# Substitutions in a minibinder against ribonuclease VapC

## The starting design

The starting design was a 63-residue minibinder that laid two helices against the ribonuclease VapC from Mobiluncus.

Target sequence: MTLVVDASVIAEVVMGTDKGILFARDLRHDRLAAPNIIVAEVTQVVRKNTLRGTIPDERARFGLENFAALNIFLFDMEDFMVEAWELRHHVTAYDAIYVVLARQLKSRLLTMDQRLVEAAPDCAFLP

Starting binder: ARRRRSEIAHEAFLEYLEVSAELAERDGTSARAVFYRLEPVARRWREALDRDDDVPIRDRLLA

Predicted structure:
């Protein structure tokens, strides 16, 4: 089975937060997929935590190494742009790309964003 | 769509998360605290991954 994951989930997982550790069960038996923008989004979350002083630089680097260890199948975004545009009145362009990927793969989208679950309840879920 | 890294490294990271949760529950502490306490063990395991060494990460984390 394939599961689309967003940056909100993966950032918690790779940084080893209490919430992220709970997601390990949801990730264990699925092939993970995401749009390739997730690389920049996770890096940005880690960066913000370092700049805020909530984690030291060494933990941030470890988090990025943890991200690299995850086997996430990355999709190029240009194949989704027109379909994502059709959702412009309901979700951001960033969120639309995740929704379109999940719909194309006939899979679910795991997210921590309740607003995204409400906007795309056909595929998005929060455990 | 492309594959990222070895399946072995992926499964080991998920095991590391699960062991952290198991030990945190056993010890009555936060899973995050256990996760970072085990960081040196997890790092050393990854550094050894390129060698011909079959020791599962779980055994290293529980040692």
């Amino acid at each position: 089975m394939t599961l689309v994951v967003d940056a909100s989930v993966i950032a918690e997982v790779v940084m080893g937060t209490d919430k992220g550790i709970l997601f390990a069960r949801d990730l264990r038996h699925d092939r993970l997929a995401a749009p390739n923008i997730i690389v920049a989004e996770v890096t940005q979350v880690v960066r913000k935590n370092t700049l805020r002083g909530t984690i030291p630089d060494e933990r941030a680097r470890f988090g990025l190494e943890n991200f690299a260890a995850l086997n996430i199948f990355l999709f190029d975004m240009e194949d989704f742009m027109v379909e994502a545009w059709e959702l412009r009145h309901h979700v951001t362009a960033y969120d639309a790309i995740y929704v379109v990927l999940a719909r194309q793969l006939k899979s679910r989208l795991l997210t921590m964003d309740q607003r995204l679950v409400e906007a795309a309840p056909d595929c998005a879920f929060l455990p | 769509a492309r594959r990222r890294r070895s399946e072995i490294a992926h499964e080991a990271f998920l095991e590391y998360l699960e062991v952290s949760a198991e030990l945190a529950e056993r010890d009555g502490t936060s899973a995050r605290a256990v996760f970072y306490r085990l960081e040196p063990v997890a790092r050393r395991w990854r550094e050894a991954l390129d060698r011909d060494d079959d020791v599962p990460i779980r055994d290293r984390l529980l040692a």

All structures and outcomes here were computed by a structure prediction model, not measured, and real binding may differ.

On binder helix 1, Phe13 rested against target Val13, Val14, Asn66 and Leu70. Its neighbours Leu14 and Leu17 added nonpolar contacts, His10 hydrogen-bonded to the backbone of target Asn71, and Glu15 and Glu18 formed salt bridges with target Arg28. Helix 2 ran past the target's Met15 to Asp18 stretch, and binder Tyr16, Phe35, Glu39 and Arg43 gathered around target Phe62.

Each round made substitutions in the baseline, meaning the best binder so far, and was judged against it.

## Round 1: Arg3 to Gln

Changing Arg3 to Gln left predicted affinity about the same, and the baseline stood. Neither side chain made a lasting contact with the target from this spot early in helix 1.

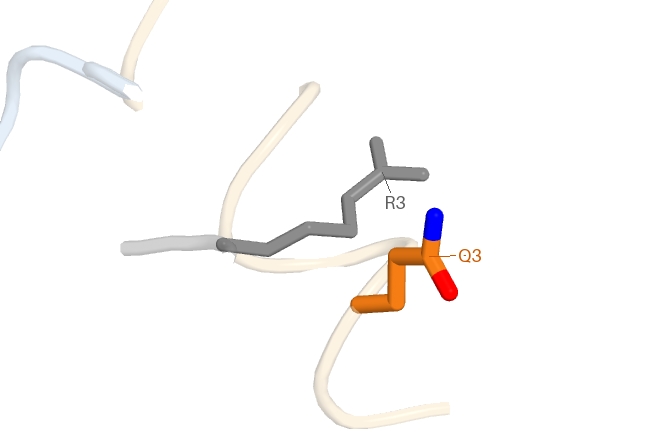
Arg3 to Gln is shown with the old binder overlaid on the new pose, the old side chain gray and the new orange, while target residues, blue in other close-ups, are too distant to appear. Each close-up shows one of several predicted models, with close polar atoms joined by dashes; the discussion ignores those that don't recur across predictions.

## Round 2: Leu14 to Phe and Ala31 to Pro

Leu14 to Phe with Ala31 to Pro outperformed the starting design in silico and became the baseline. Leu14 had touched target Leu27 and Arg28, and the larger ring kept both while also reaching target Ala24 and Leu70. At the start of helix 2, Pro31 gave up alanine's backbone hydrogen bond to target Asp18 but lay against target Asp18, Ile21 and Leu22.

Fuller coverage of a nonpolar patch may have helped, as may proline's suitability for the first turn of a helix. The two contributions could not be separated.

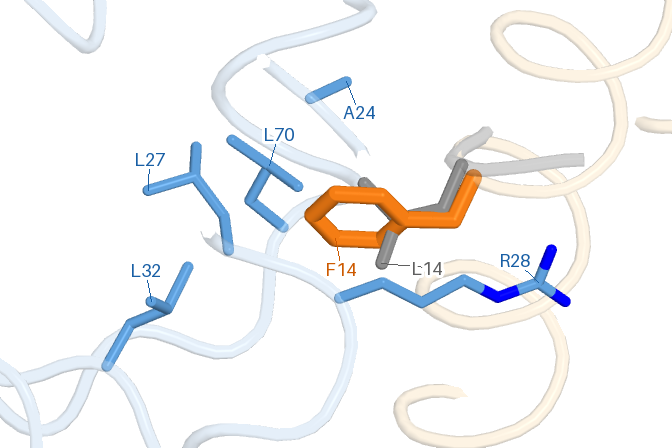
Leu14 to Phe is shown with target Ala24, Leu27, Arg28, Leu32 and Leu70.

## Round 3: Ala21 to Leu

With Ala21 to Leu, the modelled interaction held steady, so alanine stayed. On helix 1, alanine had only grazed target Ile21 and Leu22, whereas leucine settled against both. Elsewhere, binder His10 lost a backbone hydrogen bond to target Ala69, and the added nonpolar contact brought no net benefit.

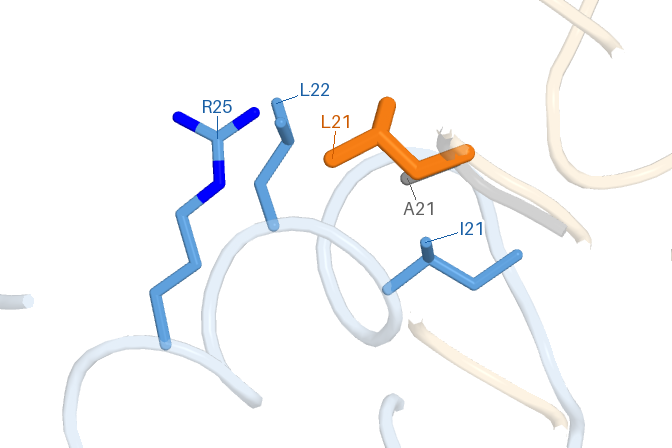
Ala21 to Leu appears beside target Ile21, Leu22 and Arg25.

## Round 4: Glu11 to Asp and Arg43 to Gln

Glu11 to Asp and Arg43 to Gln together roughly matched the baseline in silico and were not kept. The shorter Asp11 lost glutamate's salt bridge to target Arg28, while Gln43 exchanged a salt bridge with target Glu65 for contact with target Phe62. Neither ion pair seemed essential, perhaps because water competes well for exposed charges.

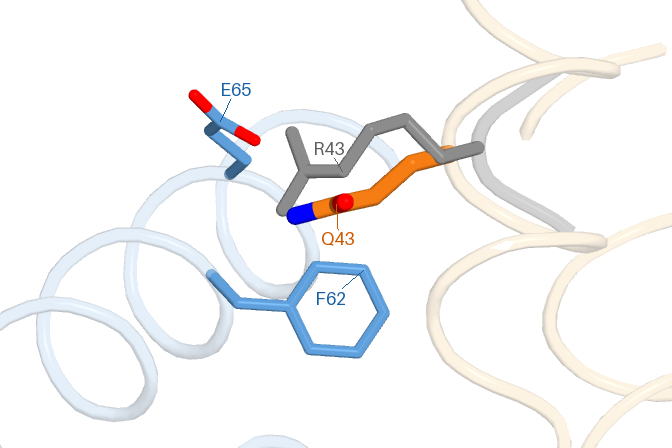
Arg43 to Gln is drawn with target Phe62 and Glu65.

## Round 5: Arg32 to Glu

Arg32 to Glu was predicted to stabilize the complex and was carried forward. Arginine, near the start of helix 2, had placed a positive charge close to target Arg59. Glutamate formed a salt bridge with that residue, fitted against target Gly16 and Thr17, and preserved the backbone hydrogen bond to target Asp18. Binder Phe35 also gained contact with target Met15.

Relief of repulsion and a closer fit to the loop probably outweighed the cost of bringing glutamate near the negative Asp18.

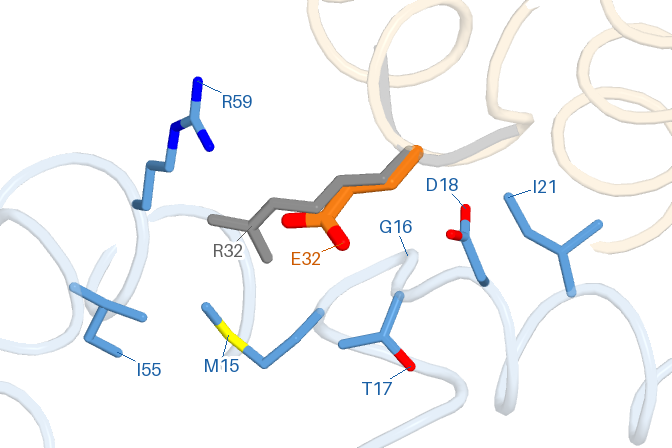
Arg32 to Glu is shown among target residues including Gly16, Thr17, Asp18 and Arg59.

## Round 6: Ala9 to Leu and Asp52 to Gly

Predicted affinity was higher with Ala9 to Leu and Asp52 to Gly, and both entered the baseline. On helix 1, Leu9 rested on target Ala69, which alanine had scarcely reached. Position 52, in a binder loop, had no persistent target contact before or after. The added nonpolar contact offered a plausible explanation, although glycine could also have eased the loop's conformation.

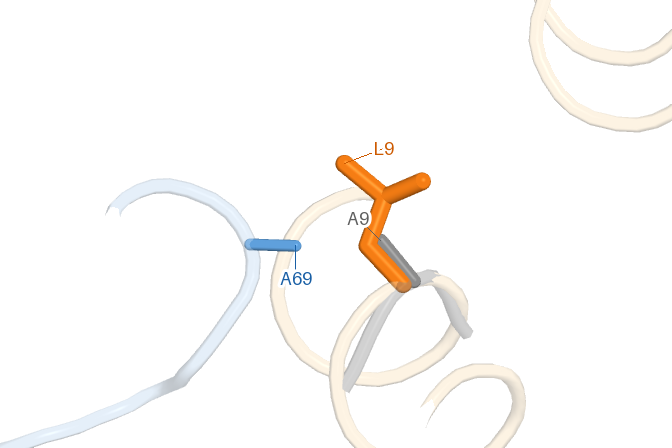
Ala9 to Leu appears next to target Ala69.

## Round 7: Glu11 to Asp and Ala33 to Asp

Combining Glu11 to Asp with Ala33 to Asp made little difference to the modelled interaction, and neither was adopted. Shortening residue 11 again removed its salbridge-forming reach to target Arg28, and position 33 on helix 2 stayed out of the interface. Binder Glu15 and Glu18 may have given that arginine enough acidic partners.

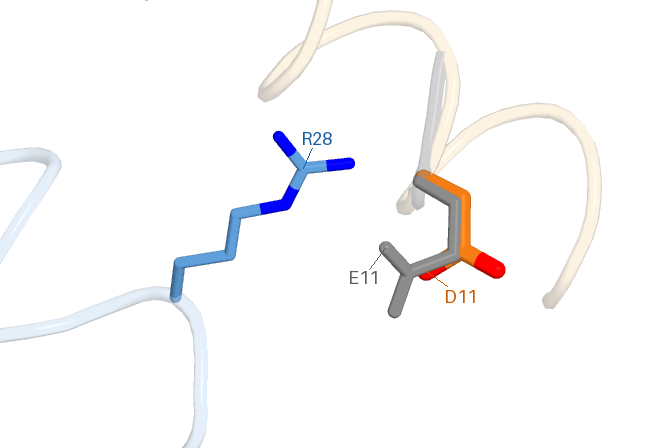
Glu11 to Asp is drawn with target Arg28.

## Round 8: His10 to Tyr and Tyr16 to Phe

The variant carrying His10 to Tyr and Tyr16 to Phe underperformed in silico and was set aside. His10 had touched target Asn71 and hydrogen-bonded to its backbone. Tyrosine instead bonded to the backbone of target Arg28 and leaned on target Leu70. Phe16 retained the contact with target Phe62.

Binder Leu9 also lost target Ala69, and binder Arg46 lost its hydrogen bond to target Asn66. Position 10 changed more visibly, but the missing hydroxyl at 16 could also have mattered.

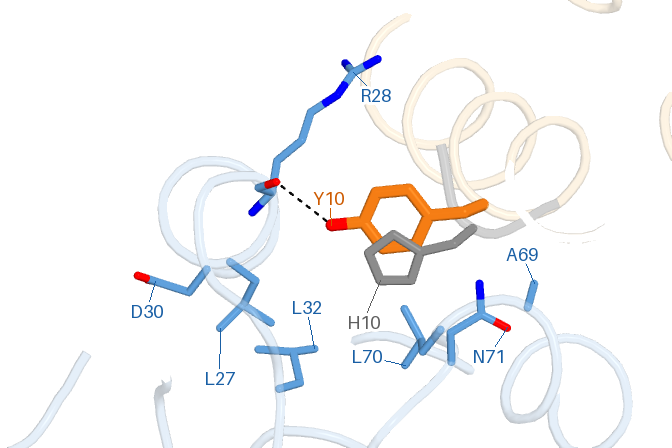
His10 to Tyr is shown with target residues including Arg28, Ala69, Leu70 and Asn71.

## Round 9: Phe35 to Leu

After Phe35 to Leu, the modelled interaction became much weaker, so phenylalanine remained. From helix 2, its ring had spanned target Met15, Gly16 and Phe62. Leucine touched target Gly16 and Ile21 but lost Met15 and Phe62, and binder Glu32 no longer met Gly16. Since this substitution came alone, it suggested that the site needed the reach or flat face of a ring as well as hydrophobicity.

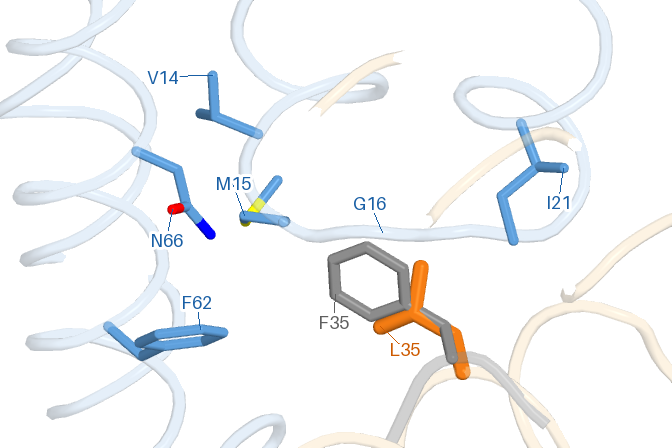
Phe35 to Leu appears among target residues including Met15, Gly16, Ile21 and Phe62.

## Round 10: Glu39 to Ala and Arg43 to Gln

Predicted affinity hardly moved with Glu39 to Ala and Arg43 to Gln, and the baseline was retained. Both helix 2 positions still touched target Phe62. The salt bridges from binder Arg43 to target Glu65 and from binder Glu11 to target Arg28 disappeared, again without evident cost.

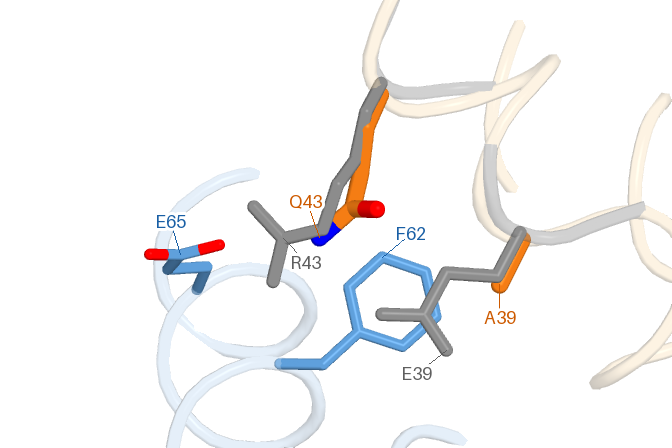
Arg43 to Gln and Glu39 to Ala are drawn with target Phe62 and Glu65.

## Round 11: Leu17 to Glu and Ser30 to Phe

Leu17 to Glu with Ser30 to Phe was predicted to destabilize the complex greatly and was discarded. Leu17 had sat against target Ala24, while Ser30, in a binder loop, had brushed target Asp18. The variant could not be placed reliably, so its contacts were unknown. A charge facing a nonpolar surface was a plausible cause, though the bulky loop residue may have contributed.

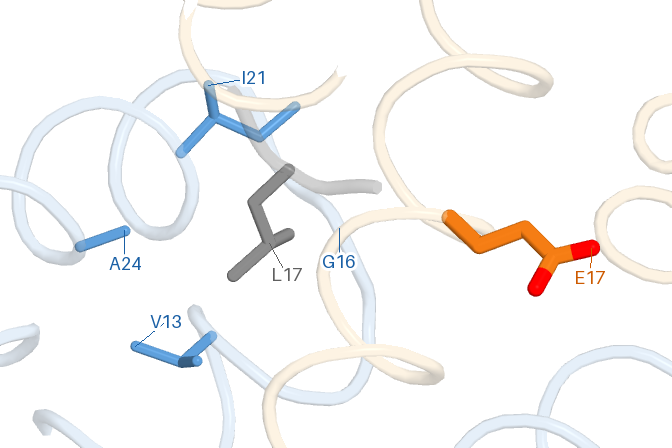
Leu17 to Glu is overlaid on the earlier design's pose, with target Val13, Gly16, Ile21 and Ala24.

## Round 12: Glu15 to Arg and Tyr36 to Asp

Glu15 to Arg plus Tyr36 to Asp gave far lower predicted affinity, and neither was kept. Arg15 lost glutamate's salt bridge to target Arg28 and found no regular partner. Tyr36 had hydrogen-bonded to the backbone of target Met15 and lain against target Arg59 and Phe62. Aspartate offered only a salt bridge to Arg59, which apparently could not make up for the combined losses.

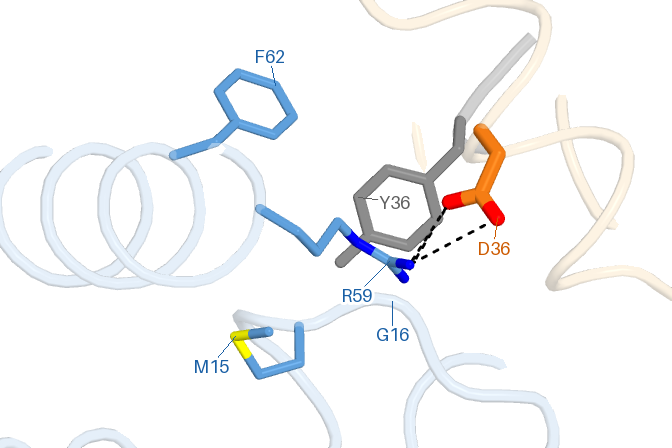
Tyr36 to Asp is shown with target Met15, Gly16, Arg59 and Phe62.

## Round 13: Glu15 to Arg and Phe35 to Lys

With Glu15 to Arg and Phe35 to Lys, the design underperformed by a wide margin in silico and was dropped. Arg15 put a like charge beside target Arg28, where there had been a salt bridge. Lys35, like leucine earlier, touched target Gly16 and Ile21 but missed Met15 and Phe62, and binder Tyr16 lost Phe62 too. Removing the ring might have sufficed, so the share due to Arg15 remained uncertain.

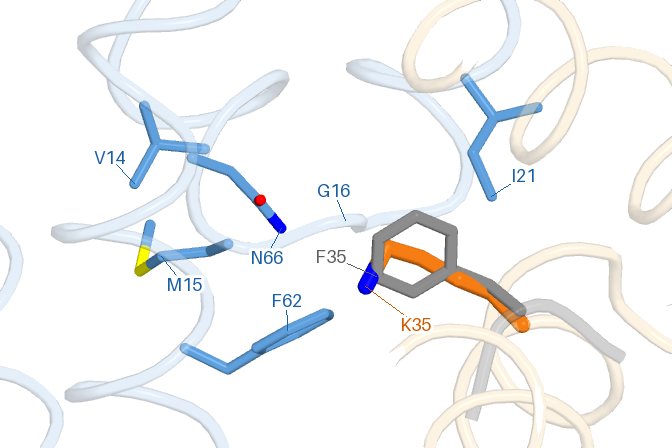
Phe35 to Lys appears with target residues including Met15, Gly16, Ile21 and Phe62.

## Round 14: His10 to Leu and Tyr16 to Asp

The modelled interaction weakened with His10 to Leu and Tyr16 to Asp, leaving the baseline in place. Leu10, whose side chain cannot hydrogen-bond, touched target Leu70 instead of Asn71. Asp16 hardly reached target Phe62, where tyrosine had rested, and binder Leu9 lost target Ala69. Either substitution could have been responsible, although both replacements for His10 had given up the Asn71 contact.

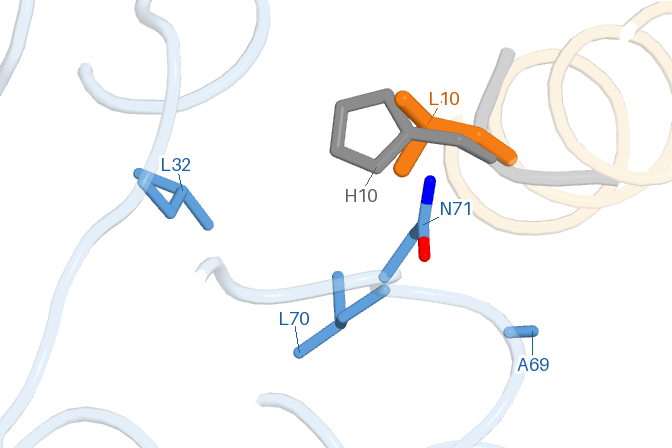
His10 to Leu is drawn with target Leu32, Ala69, Leu70 and Asn71.

## Round 15: Leu17 to Arg and Ala21 to Met

Leu17 to Arg and Ala21 to Met lowered predicted affinity and were not carried forward. Arg17 kept leucine's contact with target Ala24, added target Ile21, and hydrogen-bonded to the backbones of target Val13 and Val14. Met21 spread over target Ile21, Leu22 and Arg25, well beyond alanine's reach.

However, binder Leu9 lost target Ala69, and binder His10 shifted from target Asn71 to Ala69. Those changes, or the cost of partly burying a charge, may have outweighed the new contacts.

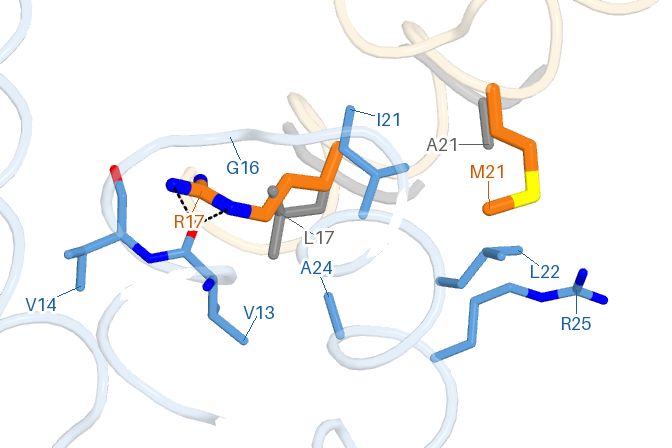
Leu17 to Arg and Ala21 to Met are shown with target residues including Val13, Val14, Ile21, Leu22, Ala24 and Arg25.

## Round 16: Glu32 to Phe

Glu32 to Phe was predicted to destabilize the complex, so glutamate stayed. Phenylalanine retained the contact with target Thr17 and the backbone hydrogen bond to target Asp18 but, like the original arginine, missed target Gly16. Loop fit may therefore have mattered. So may a negative charge near target Arg59, although that salt bridge was no longer evident in the baseline.

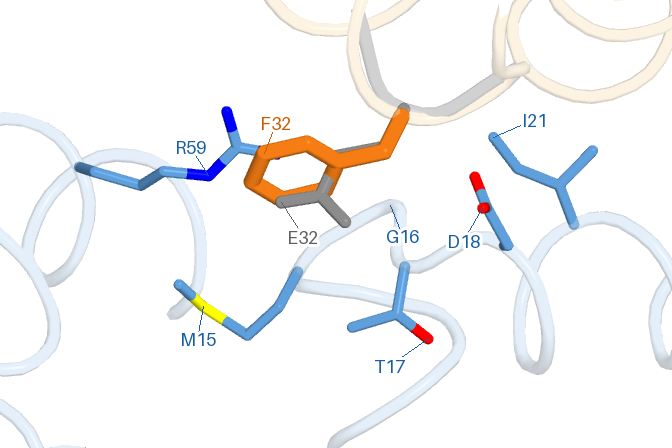
Glu32 to Phe appears among target residues including Gly16, Thr17, Asp18 and Arg59.

## Round 17: Glu39 to Ala

On its own, Glu39 to Ala performed about as well as the baseline in silico and was not adopted. Alanine still touched target Phe62, suggesting that the carboxylate added little. Binder Glu11 again lost its salt bridge to target Arg28.

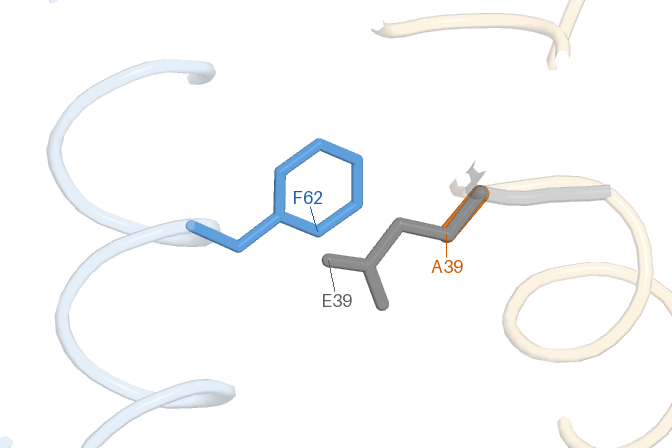
Glu39 to Ala is drawn beside target Phe62.

## Round 18: Phe13 to Ser and Phe35 to Met

Predicted affinity was far lower with Phe13 to Ser and Phe35 to Met, and the pair was rejected. Phe13 had covered target Val13, Val14, Asn66 and Leu70, and Phe35 had bridged target Met15, Gly16 and Phe62. No dependable arrangement emerged for the variant. Removing a ring from each helix probably cost too much packing, but the effects could not be apportioned.

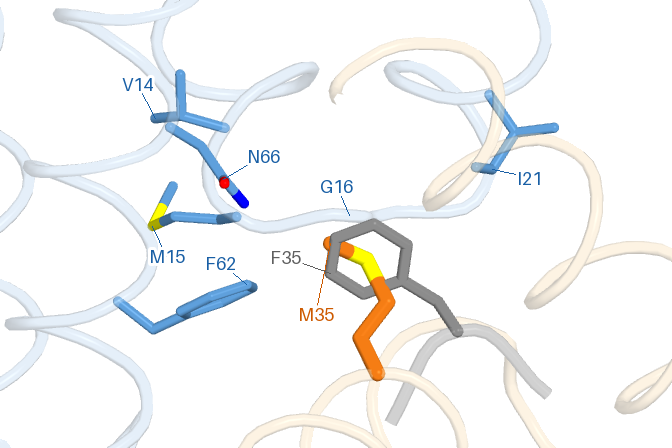
Phe35 to Met is shown with target residues including Met15, Gly16 and Phe62.

## The final design

The best design was the baseline established in round 6, which far outperformed the start in silico. It carried Ala9 to Leu, Leu14 to Phe, Ala31 to Pro, Arg32 to Glu and Asp52 to Gly.

Final binder: ARRRRSEILHEAFFEYLEVSAELAERDGTSPEAVFYRLEPVARRWREALDRGDDVPIRDRLLA

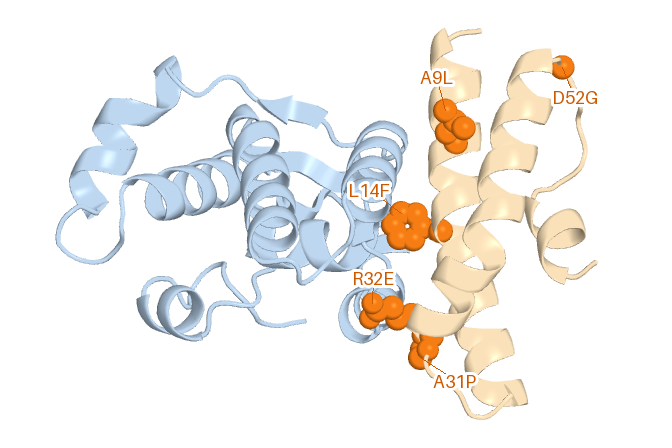
The whole final complex is shown with the target pale blue, the binder pale orange and the side chains that differ from the start as orange spheres.

## What this target wants from a binder

The predictions favored an aromatic and nonpolar core spread across both binder helices. The clearest case was Phe35, reaching from target Met15 and Gly16 to Phe62. Binder Phe13, Phe14 and Leu17 covered the patch around target Val13, Ala24 and Leu70, while Tyr16 and Tyr36 met target Phe62. Support for these five, and for Leu9 and Pro31, came only from paired substitutions.

Around that core, the predictions preferred glutamate at binder position 32 to arginine or phenylalanine. They also appeared to favor hydrogen bonds from binder His10 and Tyr36 to the target backbone, and an acidic residue at 15 facing target Arg28. Binder positions 3, 11, 33, 39 and 43 tolerated the changes tried, as did 21 with leucine.

The changes to avoid, by these predictions, were replacing the ring at 35 and, less certainly, stripping the other interface rings, putting a charge at 17, or placing positive residues opposite target Arg28 and Arg59.